Scientist: The target is an acyl carrier protein from Bacillaceae: MITSVQQSIIEVVAEILECEEQELSMGYRKEENDEWDSVNTLRMFTSIEAEFNVRLSMEQFLNVETIQDIVSLIEAEKHDH

The starting binder is a nanobody: EVQLVESGGGLVKPGGSLRLSCAASGFTFRTYLEAWFRQAPGKEREFVSAILQNGSTFYADSVKGRFTISRDNAKNSLYLQMNSLRAEDTAVYYCARITLRRRGRLSKTKLYWGQGTLVTVSS

A model of the two together, with the target as the first chain:
Amino acid sequence: MITSVQQSIIEVVAEILECEEQELSMGYRKEENDEWDSVNTLRMFTSIEAEFNVRLSMEQFLNVETIQDIVSLIEAEKHDH
Amino acid sequence: EVQLVESGGGLVKPGGSLRLSCAASGFTFRTYLEAWFRQAPGKEREFVSAILQNGSTFYADSVKGRFTISRDNAKNSLYLQMNSLRAEDTAVYYCARITLRRRGRLSKTKLYWGQGTLVTVSS
């Protein structure tokens, strides 16, 4: 079952990668899509900081490998604040 | 009309320094972030550095301690001071600006690029 955080992140990623939401899952890997490069990762970072009103480590965000990794970063920040 | 124009690239010996500039026009100061990317021949465009609207700065590991990003809001300009240059820093350097739509749901980013300025580090 997908949480609202997970769903929002899927929507952001799908929008930026220009793919369908049903193509994405928590285990979806950066290497599965050549469009998931450092440029588009920075766009995801921007959208997600704004959407969730969080401050993320850009260094950690640029090194994520899966959508679950992004979710984990957000959940860790929301828990601490 | 939105424009980003880089300058300051050139040929420099290893260990040398260059300062890149990026003049912006047609933007407001509500840009979410400004960044430098670079693209070496045959490689993907890679992140170098960013400065957020709140002043926070970030650097790729490969450039930390050697490069400094800064911004002059009065001149609407972004800078990259590059010190201790290495051959692997050879690339076309692009400035970029990311804005967000203010609709209140998931943000759509809008990405703007300059034309690039070539930096060559060679003996």
């Amino acid at each position: 079952m997908i949480t609202s955080v997970q769903q929002s992140i899927i929507e952001v990623v799908a929008e930026i990668l220009e793919c369908e939401e049903q193509e994405l899952s928590m285990g979806y890997r950066k290497e599965e899509n050549d469009e998931w490069d450092s440029v588009n990762t920075l766009r995801m970072f921007t959208s997600i900081e704004a959407e969730f009103n969080v401050r993320l480590s850009m260094e950690q965000f640029l090194n994520v490998e899966t959508i679950q990794d992004i979710v984990s970063l957000i959940e860790a920040e929301k828990h601490d604040h | 009309e939105v424009q980003l124009v880089e300058s300051g690239g050139g040929l420099v010996k290893p260990g040398g320094s260059l300062r890149l500039s990026c003049a912006a026009s047609g933007f407001t100061f509500r840009t979410y972030l400004e960044a430098w990317f670079r693209q070496a021949p045959g490689k993907e465009r890679e992140f170098v550095s960013a400065i957020l609207q709140n002043g926070s700065t970030f650097y790729a590991d490969s450039v930390k301690g050697r490069f400094t990003i800064s911004r002059d809001n009065a001149k609407n300009s972004l800078y990259l001071q590059m010190n201790s240059l290495r051959a692997e820093d050879t690339a076309v350097y692009y400035c970029a600006r990311i804005t967000l739509r203010r609709r209140g749901r998931l943000s759509k980013t809008k990405l703007y690029w300059g034309q690039g300025t070539l930096v060559t580090v060679s003996s």

Where do they meet?

Colleague: On a mostly helical face of the target, where Val39, Leu42, Phe45, Met58 and Leu62 offer hydrophobic surface, Arg43, Thr46 and Ser47 offer hydrogen bonds, and Glu11, Glu15 and Glu51 present negative charge to the binder's CDR3 loop. Numbering is sequential along each chain, not an antibody scheme. All structures and effects come from comparing computed models, not from measurement.

Scientist: What happens with tryptophan in place of both Ala50 and Phe58 in the binder's CDR2?

Colleague: The modelled interaction gets weaker. Both original residues rest on target Met58. Trp58 keeps that contact and reaches target Leu62, but Trp50 only grazes the surface. Binder Phe47 loses Leu62, and binder Lys64 loses its salt bridge to target Glu59, so the added bulk may displace its neighbours.

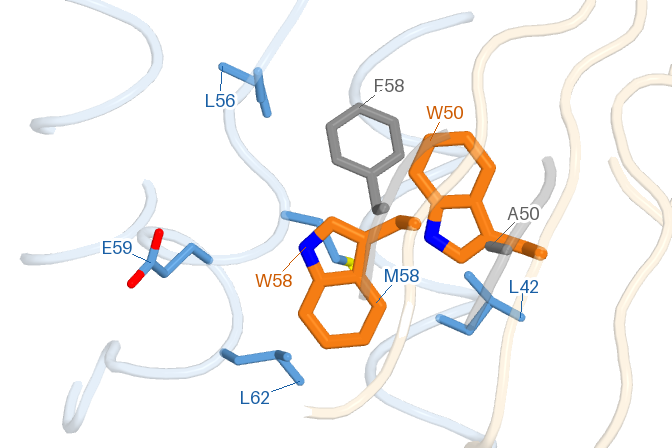
Tryptophans in place of Ala50 and Phe58 near target Leu42, Met58 and Leu62, with old side chains gray, new ones orange and target residues blue. Dashes in these pictures mark polar contacts in a single prediction; some don't hold up in repeat predictions, and the text doesn't count them.

Scientist: And in CDR3, proline in place of Ile98 with glycine in place of Ser107?

Colleague: A large predicted loss. Ile98 normally covers target Leu42, Arg43 and Thr46, while Ser107 makes a backbone hydrogen bond to target Ser47. The model cannot place the mutant reliably; proline's constraint and glycine's flexibility may upset the loop.

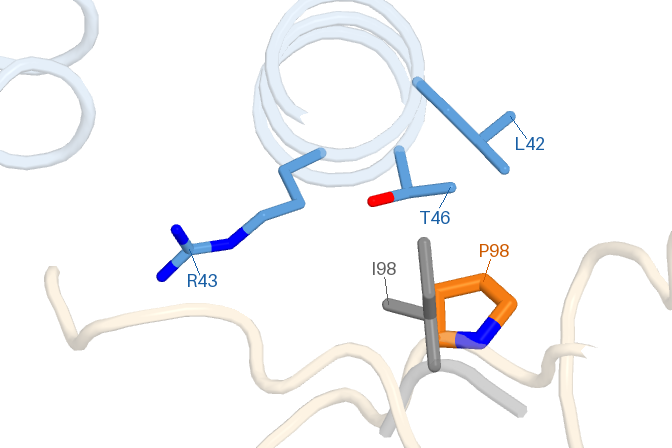
Proline in place of Ile98, with target Leu42, Arg43 and Thr46.

Scientist: What about glutamate in place of Tyr32 in CDR1 and tryptophan in place of Ser107?

Colleague: A predicted gain, and both enter the baseline. Glu32 gives up tyrosine's contacts with target Thr46 and Glu49. Trp107 keeps the Ser47 bond, lies against target Ala50 and Glu51, and hydrogen-bonds to that alanine's backbone. Binder Arg102 also pairs with Glu51, and binder Leu52 reaches target Phe45. The broad ring plausibly helps, though neither mutation is isolated.

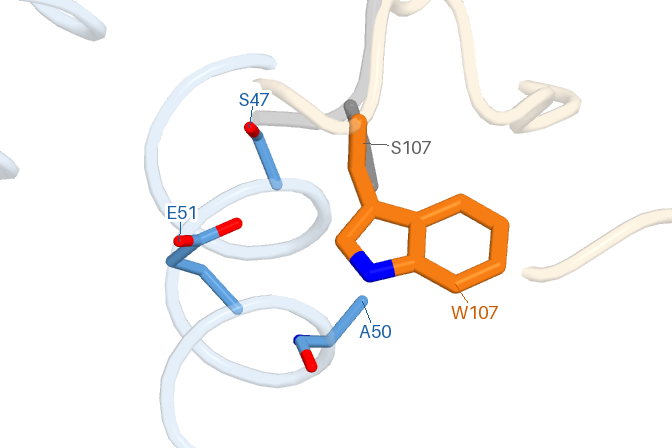
Tryptophan in place of Ser107, with target Ser47, Ala50 and Glu51.

Scientist: Tyrosine in place of Phe58, and serine in place of Thr109 in CDR3?

Colleague: The prediction is essentially unchanged, so the baseline stays. Tyr58 still meets target Met58, and Ser109 retains a hydroxyl and the hydrogen bond to target Arg43.

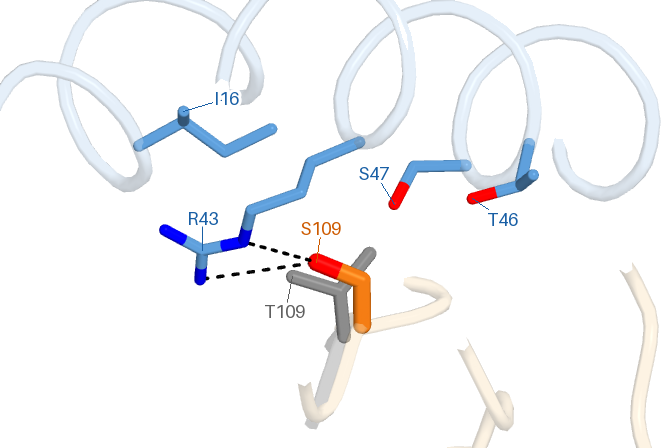
Serine in place of Thr109, with target Arg43, Thr46 and Ser47.

Scientist: How about aspartate in place of Asn54 in CDR2 and glycine in place of Arg105 in CDR3?

Colleague: This design is more likely to bind, by the model, and becomes the baseline. Asn54 only brushes target Arg55, whereas the negative aspartate forms a salt bridge with it. Gly105 surrenders a bridge to target Glu11. The new pair may outweigh the old, or glycine may relax the loop.

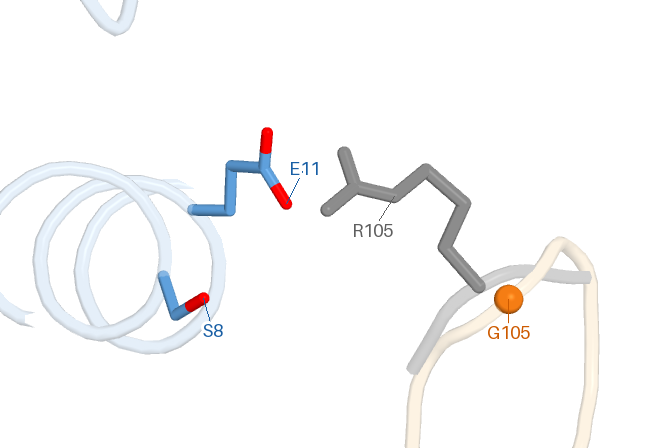
Glycine in place of Arg105, with target Ser8 and Glu11.

Scientist: Isoleucine in place of both Arg102 and Gly105?

Colleague: The modelled interaction gets much weaker. Ile102 cannot replace arginine's salt bridge to target Glu51, and Ile105, like glycine, hardly reaches that glutamate. Hydrophobic side chains seem a poor trade here.

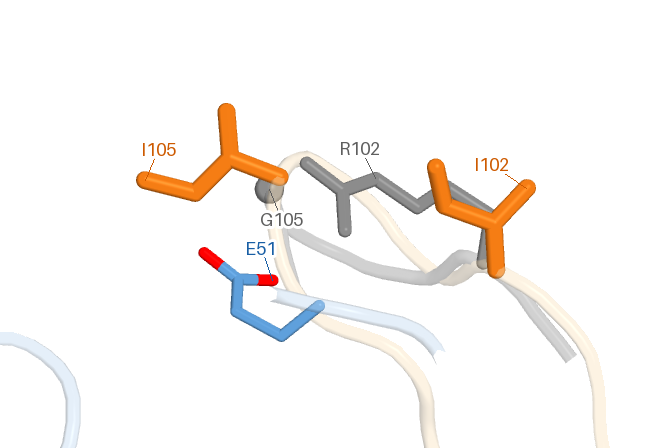
Isoleucines in place of Arg102 and Gly105, with target Glu51.

Scientist: Valine in place of Ile98, with glutamate in place of Lys108 in CDR3?

Colleague: The predicted loss is large. The shorter valine keeps target Thr46 but loses Leu42 and Arg43. Lys108 lies against target Glu15, while Glu108 has no stable partner, probably because like charges repel. Either mutation could dominate.

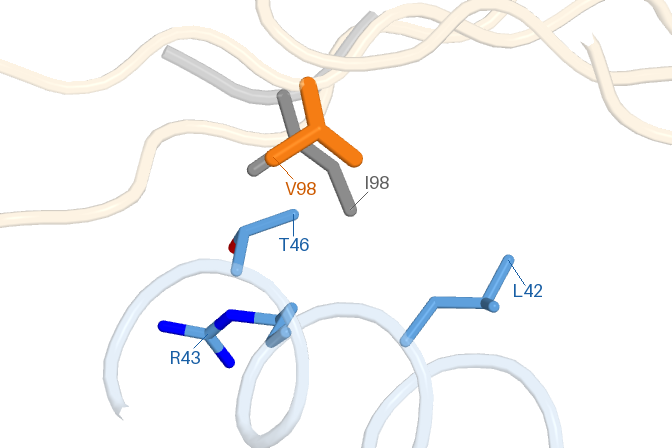
Valine in place of Ile98, with target Leu42, Arg43 and Thr46.

Scientist: What does arginine in place of both Leu106 and Lys108 do?

Colleague: It makes binding less likely, by the model. Arg108 forms a salt bridge with target Glu15, but Arg106 loses leucine's packing against target Glu11 and only skims Glu51. The added charge apparently fails to compensate.

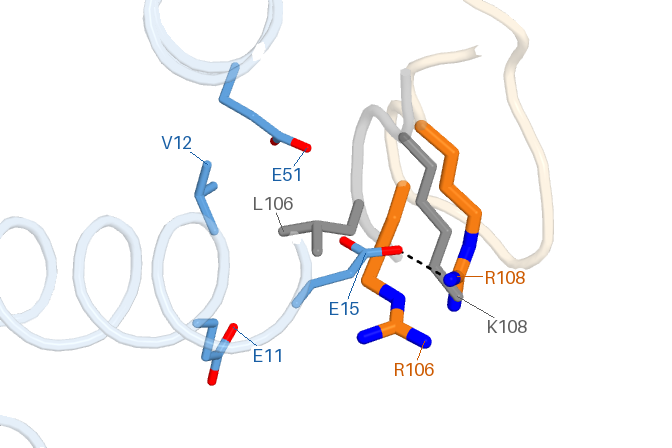
Arginines in place of Leu106 and Lys108, with target Glu11, Glu15 and Glu51.

Scientist: Aspartate in place of Ser56 in CDR2, and tryptophan in place of Thr109?

Colleague: A large predicted loss, with no dependable placement of the binder. Ser56 scarcely meets target Arg55, whereas Thr109 nestles against target Arg43 and hydrogen-bonds to it. Tryptophan may not fit there, though aspartate could contribute.

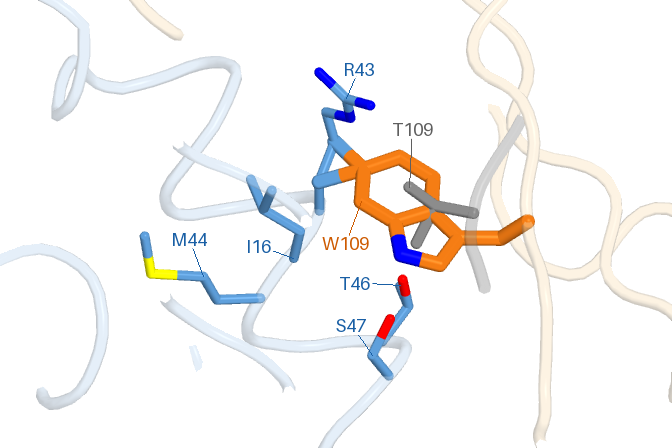
Tryptophan in place of Thr109, with target Ile16, Arg43 and Ser47.

Scientist: And histidine in place of Leu106 with serine in place of Thr109?

Colleague: The modelled interaction weakens. Ser109 holds on to target Arg43, but His106 only grazes target Glu11, and binder Trp107 and Lys64 lose their bonds to target Ser47 and Glu59. Since serine is tolerated in an earlier design, histidine is the likelier cause.

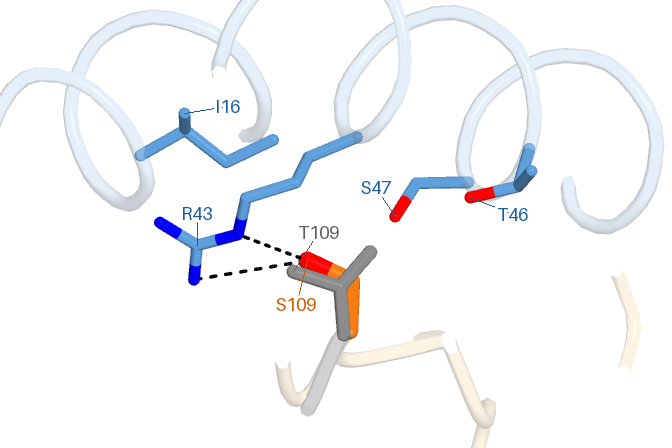
Serine in place of Thr109, with target Ile16, Arg43 and Ser47.

Scientist: Tyrosine in place of Arg101 and serine in place of Arg103, both in CDR3?

Colleague: The modelled interaction gets stronger, and the baseline takes both. Neither position touches the target consistently before or after, and binder Leu111 loses contact with target Arg43. The contacts do not explain this gain.

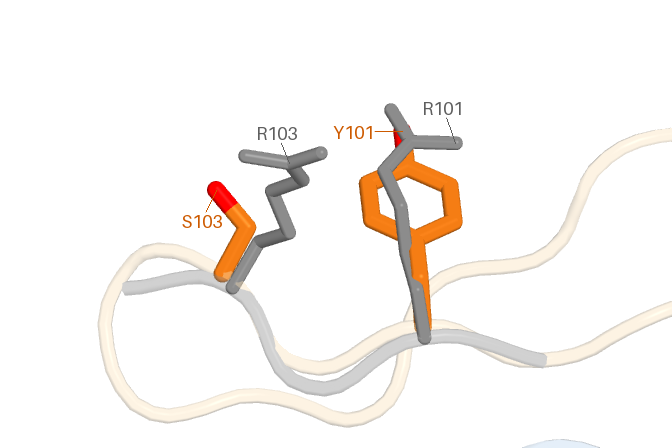
Tyrosine in place of Arg101 and serine in place of Arg103, with no target residue near enough to draw.

Scientist: What about arginine in place of Leu106 and asparagine in place of Lys108?

Colleague: A predicted loss. In this baseline Leu106 spreads across target Glu11, Val12 and Glu15. Arginine exchanges that packing for a salt bridge to Glu15, which the short, neutral Asn108 hardly reaches. Reduced packing may be the cost.

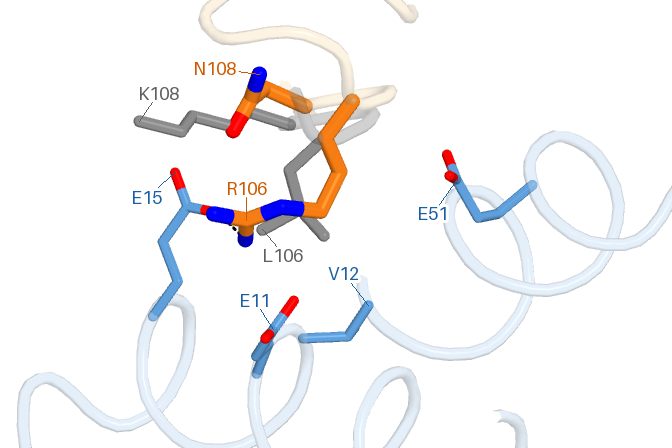
Arginine in place of Leu106 and asparagine in place of Lys108, with target Glu11, Val12 and Glu15.

Scientist: Glutamine in place of Ile98, plus tyrosine in place of Arg102?

Colleague: By the model, this is less likely to bind. Gln98 still lies against target Arg43, but swaps packing for hydrogen bonds at target Thr46 and the Leu42 backbone. Tyr102 loses the bridge to target Glu51. Burying a polar group has a price that new hydrogen bonds may not repay.

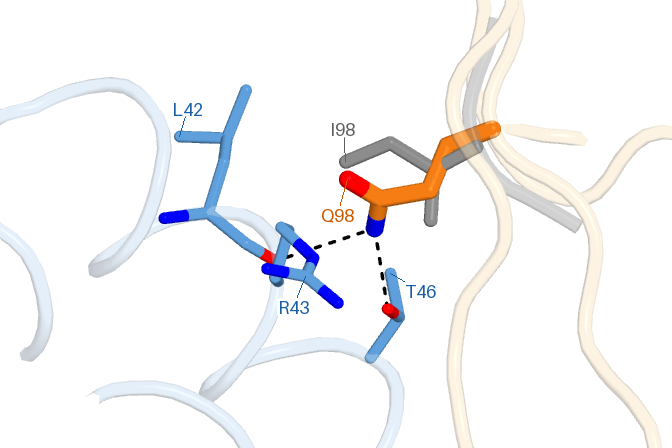
Glutamine in place of Ile98, with target Leu42, Arg43 and Thr46.

Scientist: Arginine in place of Leu106, with tyrosine in place of Trp107?

Colleague: That gives a weaker modelled interaction. Tyrosine preserves tryptophan's contacts. Arg106 bridges to target Glu11 and Glu15 but leaves Val12, and binder Arg102 loses its bridge to target Glu51. Those losses may outweigh the new pairs.

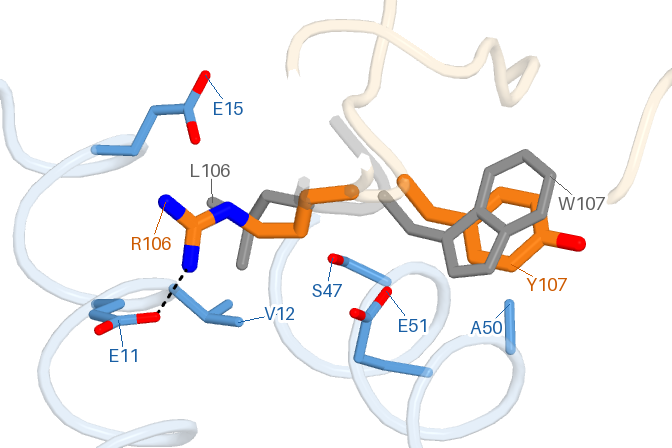
Arginine in place of Leu106 and tyrosine in place of Trp107, with target Glu11, Glu15 and Glu51.

Scientist: And alanine in place of Phe58 alongside arginine in place of Leu106?

Colleague: There is little predicted change, and the baseline stays. Ala58 still touches target Met58 and adds Glu59. Arg106 again bridges to target Glu11 and Glu15, while binder Leu111 picks up target Val39. Arginine may be tolerable in this setting, or alanine may offset its cost.

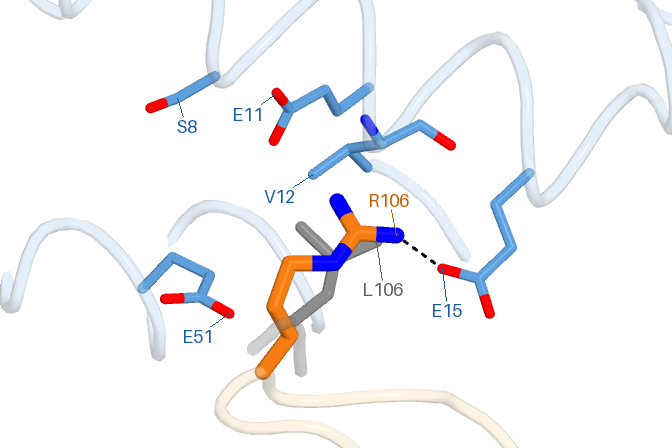
Arginine in place of Leu106, with target Glu11, Val12 and Glu15.

Scientist: Tyrosine in place of both Phe58 and Trp107?

Colleague: The modelled interaction holds about level, and neither is kept. Tyr58 stays on target Met58. Tyr107 retains the backbone bonds to target Ser47 and Glu51 and the packing against target Ala50 and Glu51, suggesting that either ring can serve.

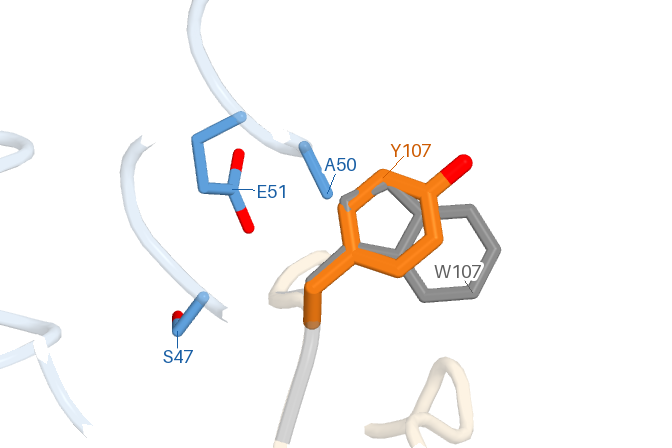
Tyrosine in place of Trp107, with target Ser47, Ala50 and Glu51.

Scientist: How does arginine in place of both Leu106 and Lys108 fare on the present baseline?

Colleague: Again it is a predicted loss. Both arginines form salt bridges with target Glu15, but position 106 no longer packs against target Val12 or Glu15. Extra charge on one glutamate seems not to replace a close fit.

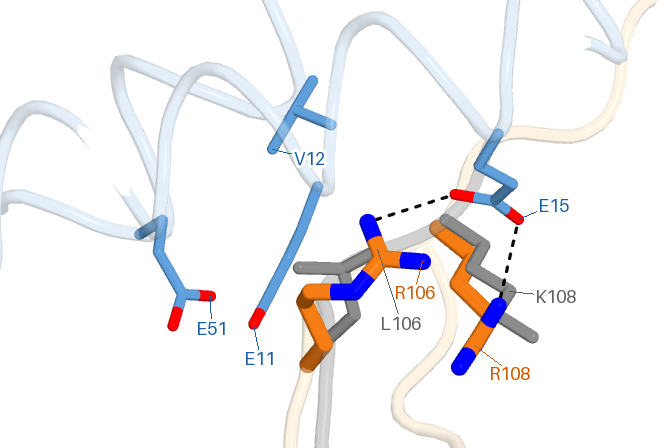
Arginines in place of Leu106 and Lys108, with target Glu11, Val12 and Glu15.

Scientist: Tyrosine in place of both Trp107 and Lys108?

Colleague: Binding becomes far less likely, by the model. Tyr107 keeps its predecessor's contacts. Tyr108 still lies against target Glu15 but carries no positive charge, and binder Leu106 loses that glutamate. With Tyr107 tolerated elsewhere, suspicion falls on position 108.

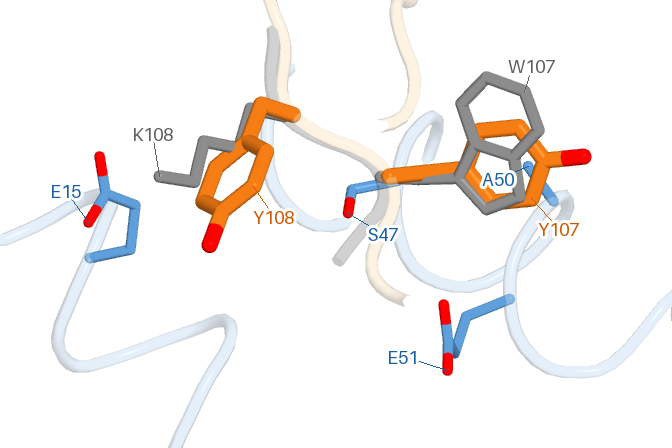
Tyrosines in place of Trp107 and Lys108, with target Glu15, Ser47 and Glu51.

Scientist: Tryptophan in place of Ile98 and alanine in place of Trp107?

Colleague: The modelled interaction is much weaker. Trp98 retains target Leu42 and Arg43 but loses Thr46, while Ala107 only brushes target Ser47, Ala50 and Glu51. There may be too much bulk at one position and too little at the other.

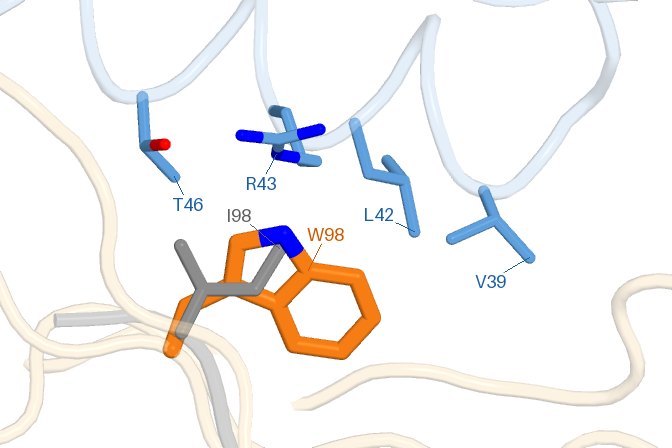
Tryptophan in place of Ile98, with target Val39, Leu42, Arg43 and Thr46.

Scientist: Which design comes out best overall?

Colleague: The one carrying Glu32, Asp54, Tyr101, Ser103, Gly105 and Trp107, a large predicted gain over the start with a confidently modelled interface: EVQLVESGGGLVKPGGSLRLSCAASGFTFRTELEAWFRQAPGKEREFVSAILQDGSTFYADSVKGRFTISRDNAKNSLYLQMNSLRAEDTAVYYCARITLYRSGGLWKTKLYWGQGTLVTVSS

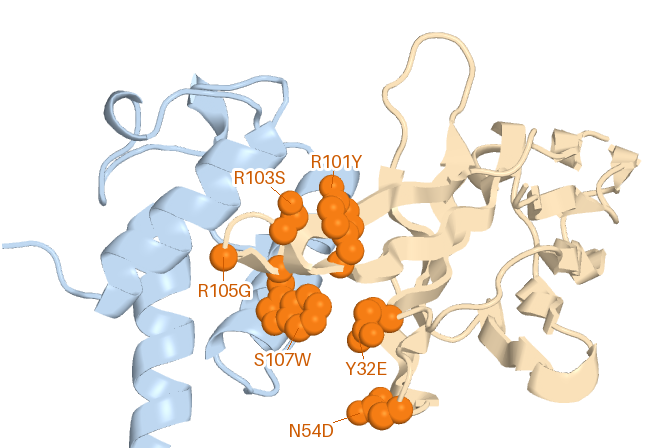
The final complex, with the target pale blue, the binder pale orange and side chains that differ from the start as orange spheres.

Scientist: So what does this target want from a binder?

Colleague: The predictions favor hydrophobic cover for target Val39, Leu42, Phe45 and Met58, supplied by binder Leu33, Phe37, Phe47, Leu52 and Trp113. Around it, binder Asp54, Lys64 and Arg102 pair with target Arg55, Glu59 and Glu51, respectively.

In CDR3, they favor isoleucine at 98 over target Leu42, Arg43 and Thr46, leucine at 106 across target Glu11, Val12 and Glu15, and an aromatic ring at 107 against target Ala50 and Glu51. Position 108 seems to want a positive side chain near target Glu15, and 109 a small hydroxyl-bearing one beside target Arg43. Binder position 58 is more forgiving.

They disfavor designs that replace Ile98, remove the positive charge at 102 or 108, or put tryptophan at binder positions 50 or 109, although paired mutations leave individual blame uncertain. Even against this acidic surface, trading Leu106's packing for salt bridges brings no predicted gain.